# Editing a minibinder against a Theileria Rpr2/Rpp21 domain protein

The target is an RNase P Rpr2/Rpp21 subunit domain-containing protein from Theileria.

Target sequence: MSAEIDFDNLDSIFTFKSKKYNKPSEKNKFGQRVCFLLKSAQFFSTSNPNLSRFYIKELVEVCEKHLIRLSPKVKRKFCKGCYTYFVQGLNSHTTEPPDPVNNSDTNRSKTVKGNLAFLTCLMCTRTRAYPYKT

Starting binder sequence: PSLKELLEMYLEQAEEAYKAGDYKASFYAAMQVLLRIDHRPDSPDAELFRAANEYAFLTFNELDADEAFEEFKKGVRQ

All structures and effects here are computed rather than measured, with each effect coming from a comparison of predicted interfaces.

## Design 1: F60L

The edit F60L, in the binder's third helix, is predicted to be strongly deleterious. In the starting design, Phe60 rests against Cys35 and Phe36 of the target, but with leucine the binder cannot be placed reliably. Leucine is still hydrophobic, so the likely problem is that its shorter, branched side chain cannot cover the same surface as the ring. The starting design remains the current lead.

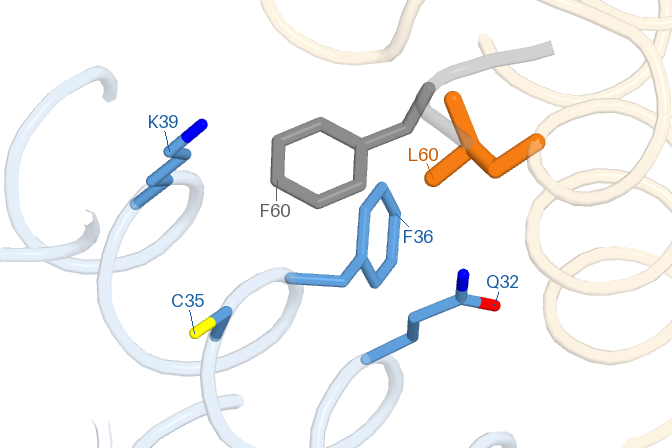
F60L, with the old side chain in gray, the new one in orange, and target residues Gln32, Cys35, Phe36 and Lys39 in blue. Throughout, dashed lines are the polar contacts of just the one model drawn; the text follows the consensus of the predictions, so the two can differ.

## Design 2: L35M

In helix 2, L35M is predicted to be beneficial. The binder's Leu35 sits against target Phe44, whereas methionine only grazes Phe44 and Asn48 of the target. A flexible, unbranched chain may be easier to accommodate here, though such light contacts do not really explain the gain. This design becomes the current lead.

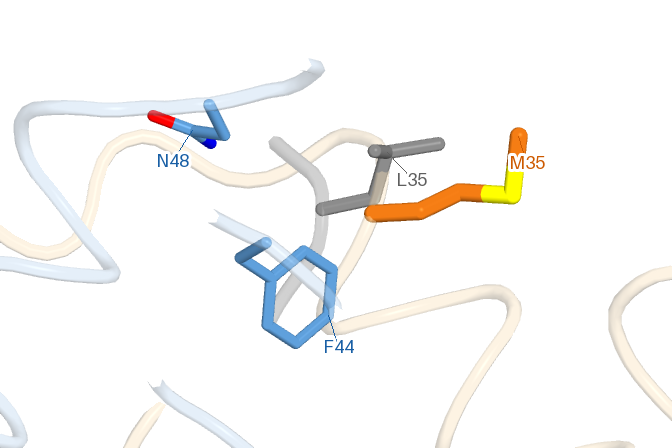
L35M beside target residues Phe44 and Asn48.

## Design 3: N53D

N53D, in helix 3, is predicted to be strongly beneficial. The binder's Asn53 hydrogen-bonds to target Tyr55. Aspartate, nearly identical in size, keeps that bond and adds a salt bridge to target Arg33. Elsewhere, binder Phe49 gains contact with target Tyr55, and binder Asp64 no longer lies near the like-charged Asp8 of the target.

The gain plausibly comes from adding a complementary charge without disturbing the fit. The current lead now carries L35M and N53D.

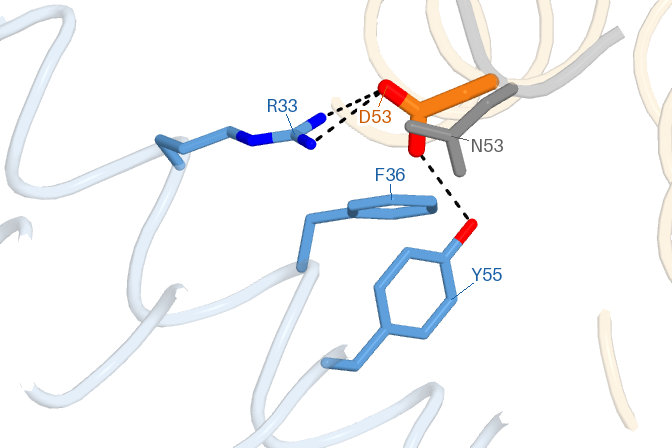
N53D with Arg33, Phe36 and Tyr55 of the target.

## Design 4: D66E

The prediction for D66E, in helix 4, is neutral. Binder Asp66 forms a salt bridge with target Lys39, and glutamate does the same. The flexible lysine can presumably adjust to a partner that is one methylene longer. The current lead keeps Asp66.

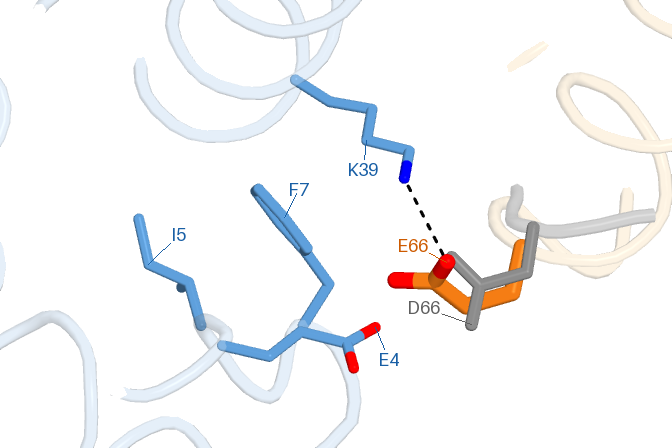
D66E near target residues Glu4, Ile5, Phe7 and Lys39.

## Design 5: E16K, M31A, F57Y

Together, E16K, M31A and F57Y are predicted to be strongly deleterious. In the current lead, Glu16 in helix 1 has no stable contact with the target, Met31 in helix 2 lies against target Phe43 and Phe44, and Phe57 in helix 3 covers target Gln32, Arg33 and Phe36.

The edited binder yields no dependable model of the complex. Alanine removes hydrophobic bulk and tyrosine adds a hydroxyl that may be hard to bury, but the separate effects are unknown. None of the edits is kept.

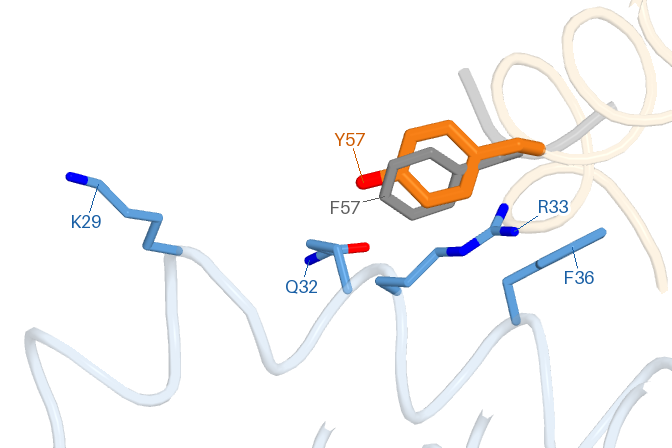
F57Y among target residues Lys29, Gln32, Arg33 and Phe36.

## Design 6: F57W, N61T, F69A

A strongly deleterious effect is predicted for F57W, N61T and F69A combined. In helix 3, Trp57 retains the phenylalanine's target partners, while Thr61 loosens the contact with target Gln32. In helix 4, Phe69 spans target Lys39, Ser40 and Phe43, but alanine scarcely reaches Lys39.

The salt bridges made by binder Asp53 and Asp66 also disappear. These losses seem to outweigh new contacts at binder Leu34, although no single edit can be blamed. The current lead stands.

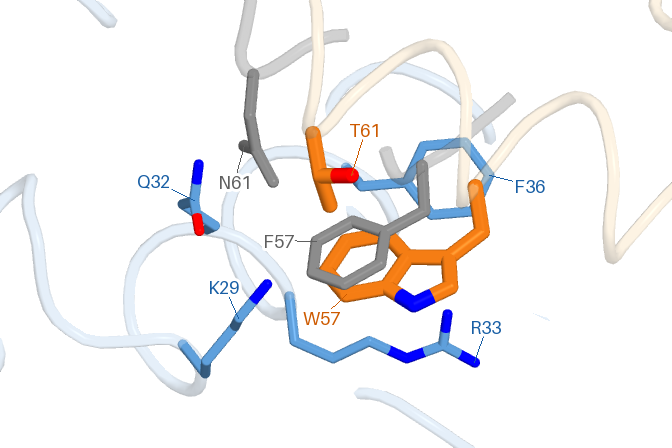
F57W and N61T facing target residues Lys29, Gln32, Arg33 and Phe36.

## Design 7: H39T, A56E, K73I

The set H39T, A56E and K73I is predicted to be strongly deleterious. The binder's loop residue His39 nestles against target Asn50, Leu51 and Phe54, which the smaller threonine only brushes. In helix 3, Ala56 touches target Phe36, whereas Glu56 pairs with target Arg33. Position 73, in helix 4, contacts target Phe43 either way.

The binder shifts, and its Asp53 loses Arg33 and ends up near the target's negative Glu58. One reading is that the added acid competes for an arginine that already has a partner. These edits are dropped.

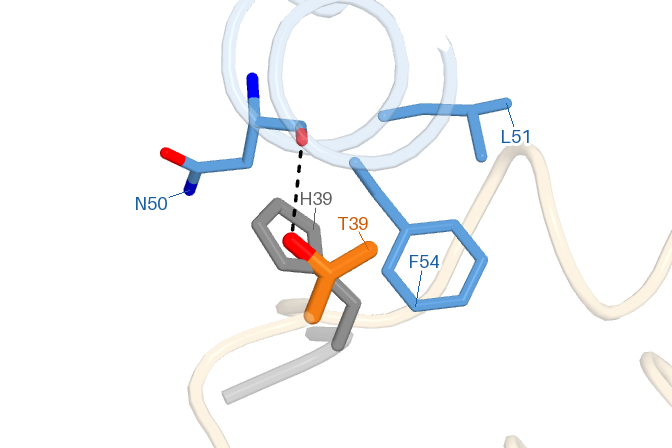
H39T with target Asn50, Leu51 and Phe54, the old binder superimposed on the new pose.

## Design 8: A30V, M35K, L63E

Combining A30V, M35K and L63E is predicted to be beneficial. Position 30, in helix 2, makes no lasting target contact before or after. Lys35 engages more fully than methionine, lying along target Phe44 and Ser47 and making a backbone hydrogen bond with target Asn48. Despite its charged tip, lysine has a long hydrocarbon stem that can pack. In the loop after helix 3, Glu63 forms a salt bridge with target Lys29, where leucine has no steady partner.

The interface also redistributes. Binder Phe27 meets target Phe36, and binder Tyr28 touches target Phe43 and hydrogen-bonds to target Lys39, while binder Asp66 and Phe69 let go of that lysine. The credit cannot be divided, and all three edits enter the current lead.

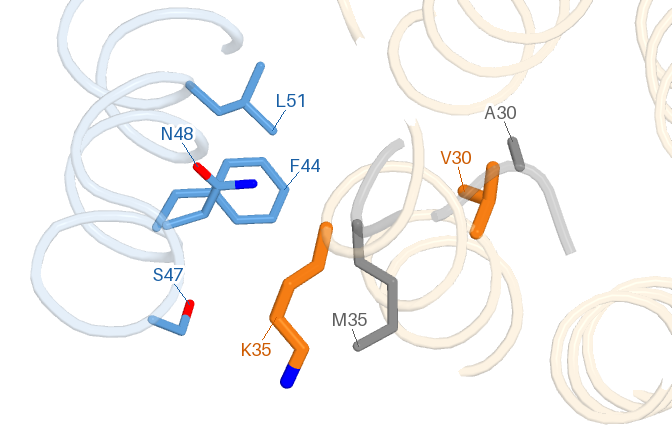
M35K and A30V with target residues Phe44, Ser47, Asn48 and Leu51.

## Design 9: F49M, F57E, N61Y

F49M, F57E and N61Y, all in helix 3, are predicted to be strongly deleterious as a group. In the current lead, Phe49 contacts target Leu51, Phe54 and Tyr55, Phe57 covers target Gln32, Arg33 and Phe36, and Asn61 touches Gln32. After the edits the binder moves, Met49 and Tyr61 have no consistent partners, and Glu57 only skims Gln32. Removing two rings from the contact face probably unseats the helix. The current lead is unchanged.

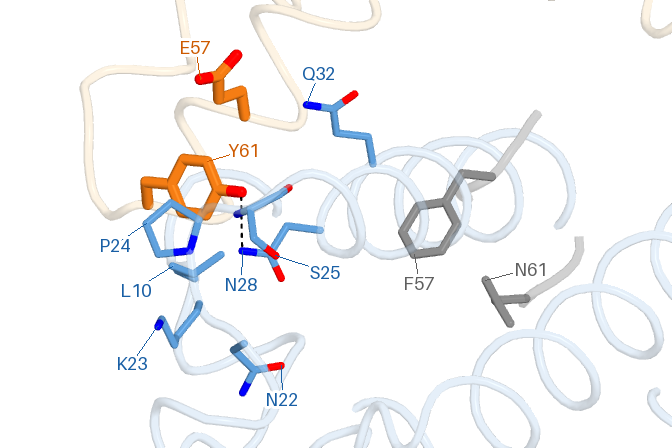
F57E and N61Y with target residues including Lys23, Pro24, Asn28 and Gln32, the old binder overlaid on the new pose.

## Design 10: E63Y

On its own, E63Y is predicted to be strongly deleterious. The binder loop gives up its salt bridge to target Lys29, and tyrosine finds no stable contact in exchange. The pose changes, and binder Phe27 and Tyr28 lose their hold on target Phe36, Lys39 and Phe43. Either the lost charge or the added bulk could be responsible. Glu63 stays.

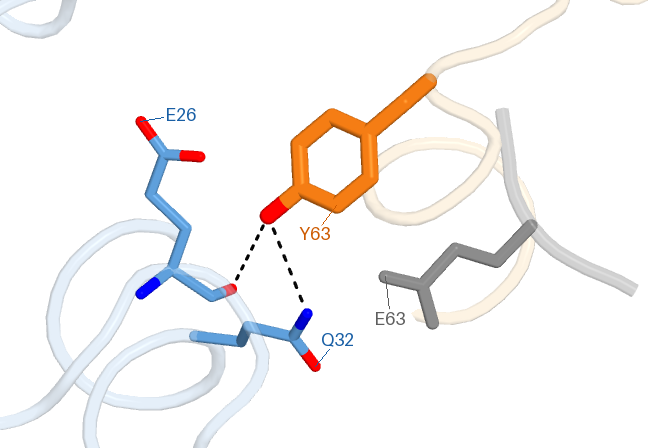
E63Y near target Glu26 and Gln32, with the old binder aligned to the new pose.

## Design 11: L34I, F60I, N61K

For L34I, F60I and N61K together, the predicted effect is strongly deleterious. In the current lead, Leu34 in helix 2 touches target Phe44, Phe60 lies against target Cys35, Phe36 and Lys39, and Asn61 meets target Gln32. No trustworthy arrangement emerges after the edits.

Isoleucine at position 60 recalls the branched leucine of design 1, and Lys61 brings positive charge toward a basic stretch of the target. Both are possible causes, as is the altered branching at position 34. The edits are set aside.

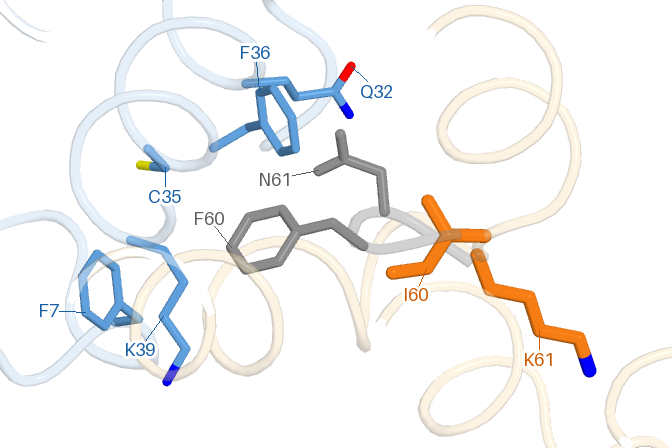
F60I and N61K with target Gln32, Cys35, Phe36 and Lys39, the variant placed on the earlier design's pose.

## Design 12: F60M

F60M is predicted to be neutral. Methionine reaches the same target residues as phenylalanine, namely Cys35, Phe36 and Lys39, although binder Tyr28 loses its hydrogen bond to Lys39. A ring is therefore not essential here. Methionine's length and flexibility may let it fit where leucine, tested in the starting design, does not. The current lead retains Phe60.

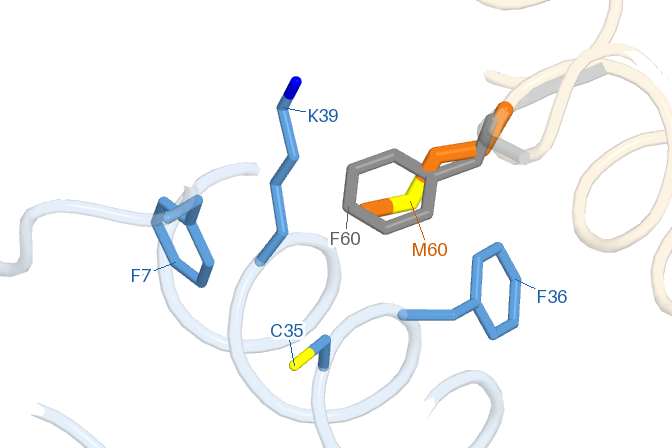
F60M against target residues Phe7, Cys35, Phe36 and Lys39.

## Design 13: Q32Y, F60Y, N61Q

The edits Q32Y, F60Y and N61Q are jointly predicted to be neutral. In binder helix 2, Tyr32 makes fuller contact with target Phe43 than glutamine does. Tyr60 preserves the phenylalanine's contacts, and Gln61 stays against target Gln32 while adding a hydrogen bond to target Lys29.

Meanwhile, binder Tyr28 loses its bond to target Lys39, and binder Lys35 leaves target Ser47. Gains and losses may simply cancel, and the current lead is not replaced.

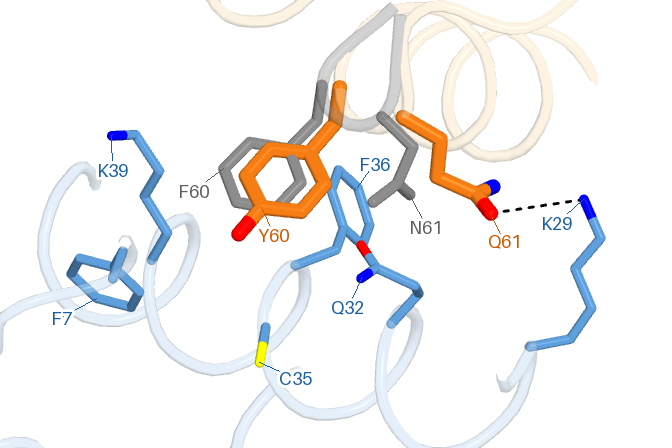
F60Y and N61Q with target Lys29, Gln32, Cys35, Phe36 and Lys39.

## Design 14: K4R, V30A, E63L

Making K4R, V30A and E63L is predicted to be deleterious. Binder positions 4, in helix 1, and 30 have no steady target contact in either form, while Leu63 forfeits the salt bridge to target Lys29. Binder Phe27 and Tyr28 lose contacts, and binder Asp66 and Phe69 return to target Lys39.

This largely reverses the rearrangement in design 8 even though Lys35 remains, suggesting that the lysine alone does not account for that gain. The current lead keeps Lys4, Val30 and Glu63.

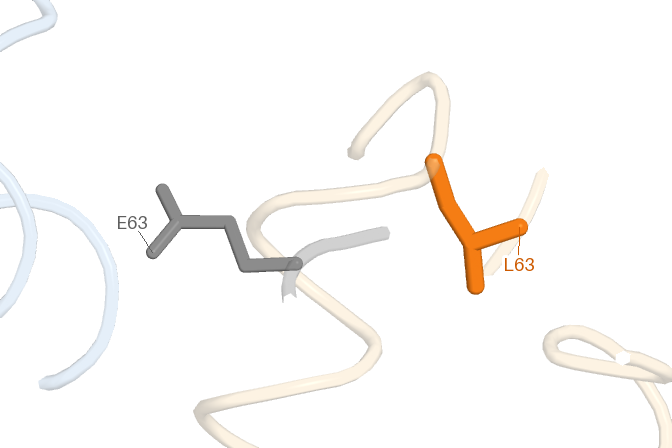
E63L, with the old binder fitted onto the new pose and no target residue near enough to draw.

## Design 15: E63D

A neutral result is predicted for E63D. The shorter aspartate no longer bridges to target Lys29 and makes only glancing contact with target Gln32. That particular salt bridge is thus dispensable. Considered alongside tyrosine and leucine, this suggests that the loop benefits more generally from an acidic residue near a basic part of the target. The edit is not carried forward.

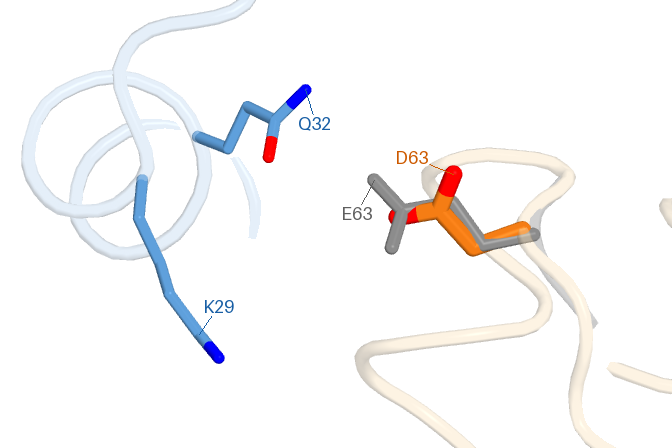
E63D beside Lys29 and Gln32 of the target.

## Design 16: F49M, F60M, E63D

When F49M, F60M and E63D are combined, the prediction is strongly deleterious. The binder has no well-defined placement, so its new contacts cannot be read. Since F60M and E63D are each neutral alone, suspicion falls on removing the Phe49 ring from target Leu51, Phe54 and Tyr55. However, edits tolerated separately can also be costly together. The current lead holds.

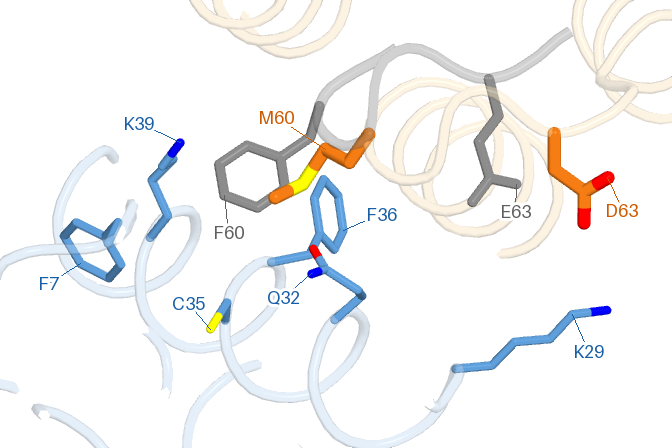
F60M and E63D with target Lys29, Gln32, Cys35, Phe36 and Lys39.

## Design 17: D53I

D53I is predicted to be strongly deleterious. Isoleucine can reproduce neither the salt bridge from binder Asp53 to target Arg33 nor the hydrogen bond to target Tyr55, and the binder's position becomes uncertain. Asparagine offers the hydrogen bond and aspartate offers both, so this site appears to reward polar complementarity. Asp53 is retained.

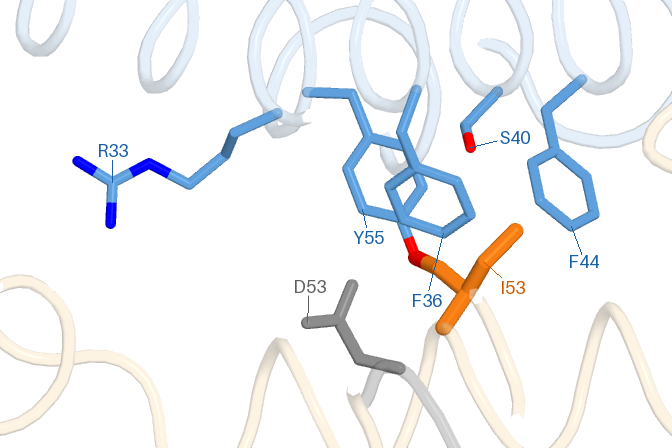
D53I among target residues Arg33, Phe36, Ser40, Phe44 and Tyr55.

## Design 18: F49D

The single edit F49D is predicted to be strongly deleterious. Binder Phe49 fits against the hydrophobic patch of target Leu51, Phe54 and Tyr55, and with aspartate no convincing complex is modelled. A short, charged side chain would probably leave the patch uncovered and be costly to remove from water. The edit is discarded.

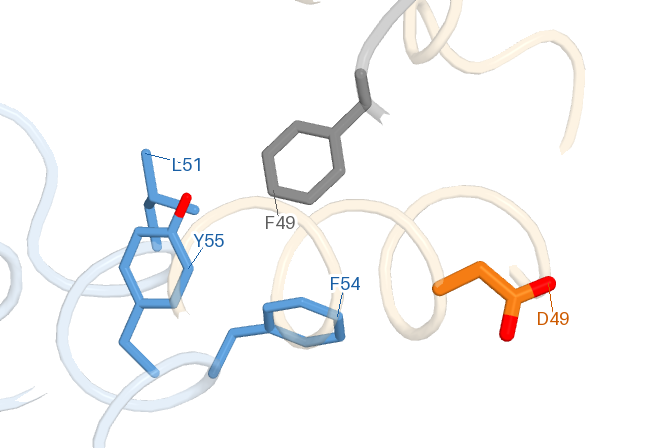
F49D with target Leu51, Phe54 and Tyr55, the variant superimposed on the earlier design's pose.

## What this target wants from a binder

The best design overall is design 8, which differs from the start by A30V, L35K, N53D and L63E. Together these edits are predicted to be strongly beneficial, and the interface is modelled with confidence.

Final binder sequence: PSLKELLEMYLEQAEEAYKAGDYKASFYAVMQVLKRIDHRPDSPDAELFRAADEYAFLTFNEEDADEAFEEFKKGVRQ

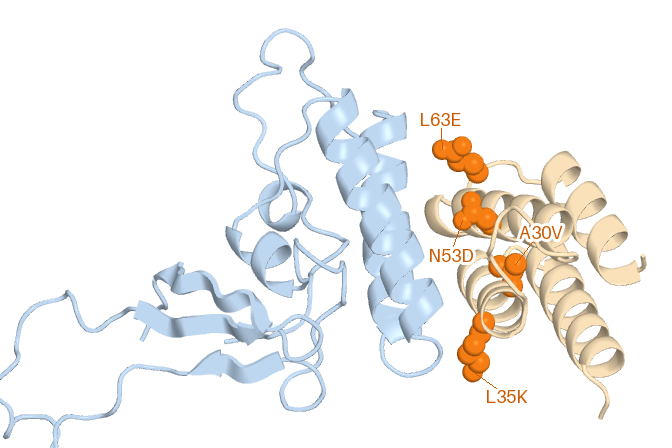
The whole final complex, with the target in pale blue, the binder in pale orange and the side chains that differ from the start as orange spheres.

The predictions favor a broad aromatic and hydrophobic face on binder helices 2 and 3. On helix 2, Phe27, Tyr28, Met31 and Leu34 cover the target's Phe36, Lys39, Phe43 and Phe44, and a long, flexible residue such as lysine suits position 35. Binder His39 and Phe49 meet the patch around target Leu51 and Phe54, while binder Ala56, Phe57 and Phe60 surround target Phe36. Position 60 also accepts methionine and, alongside other edits, tyrosine.

They also favor acids opposite the target's basic residues. The clearest case is aspartate at binder position 53, which serves both Arg33 and Tyr55 of the target. Either glutamate or aspartate suits position 63.

Single edits argue against aspartate at binder position 49, isoleucine at 53, leucine at 60 and tyrosine at 63. With less certainty, combined edits argue against shrinking the binder's Met31, His39 or Phe69, replacing the rings of Phe49 or Phe57, or adding an acid at position 56.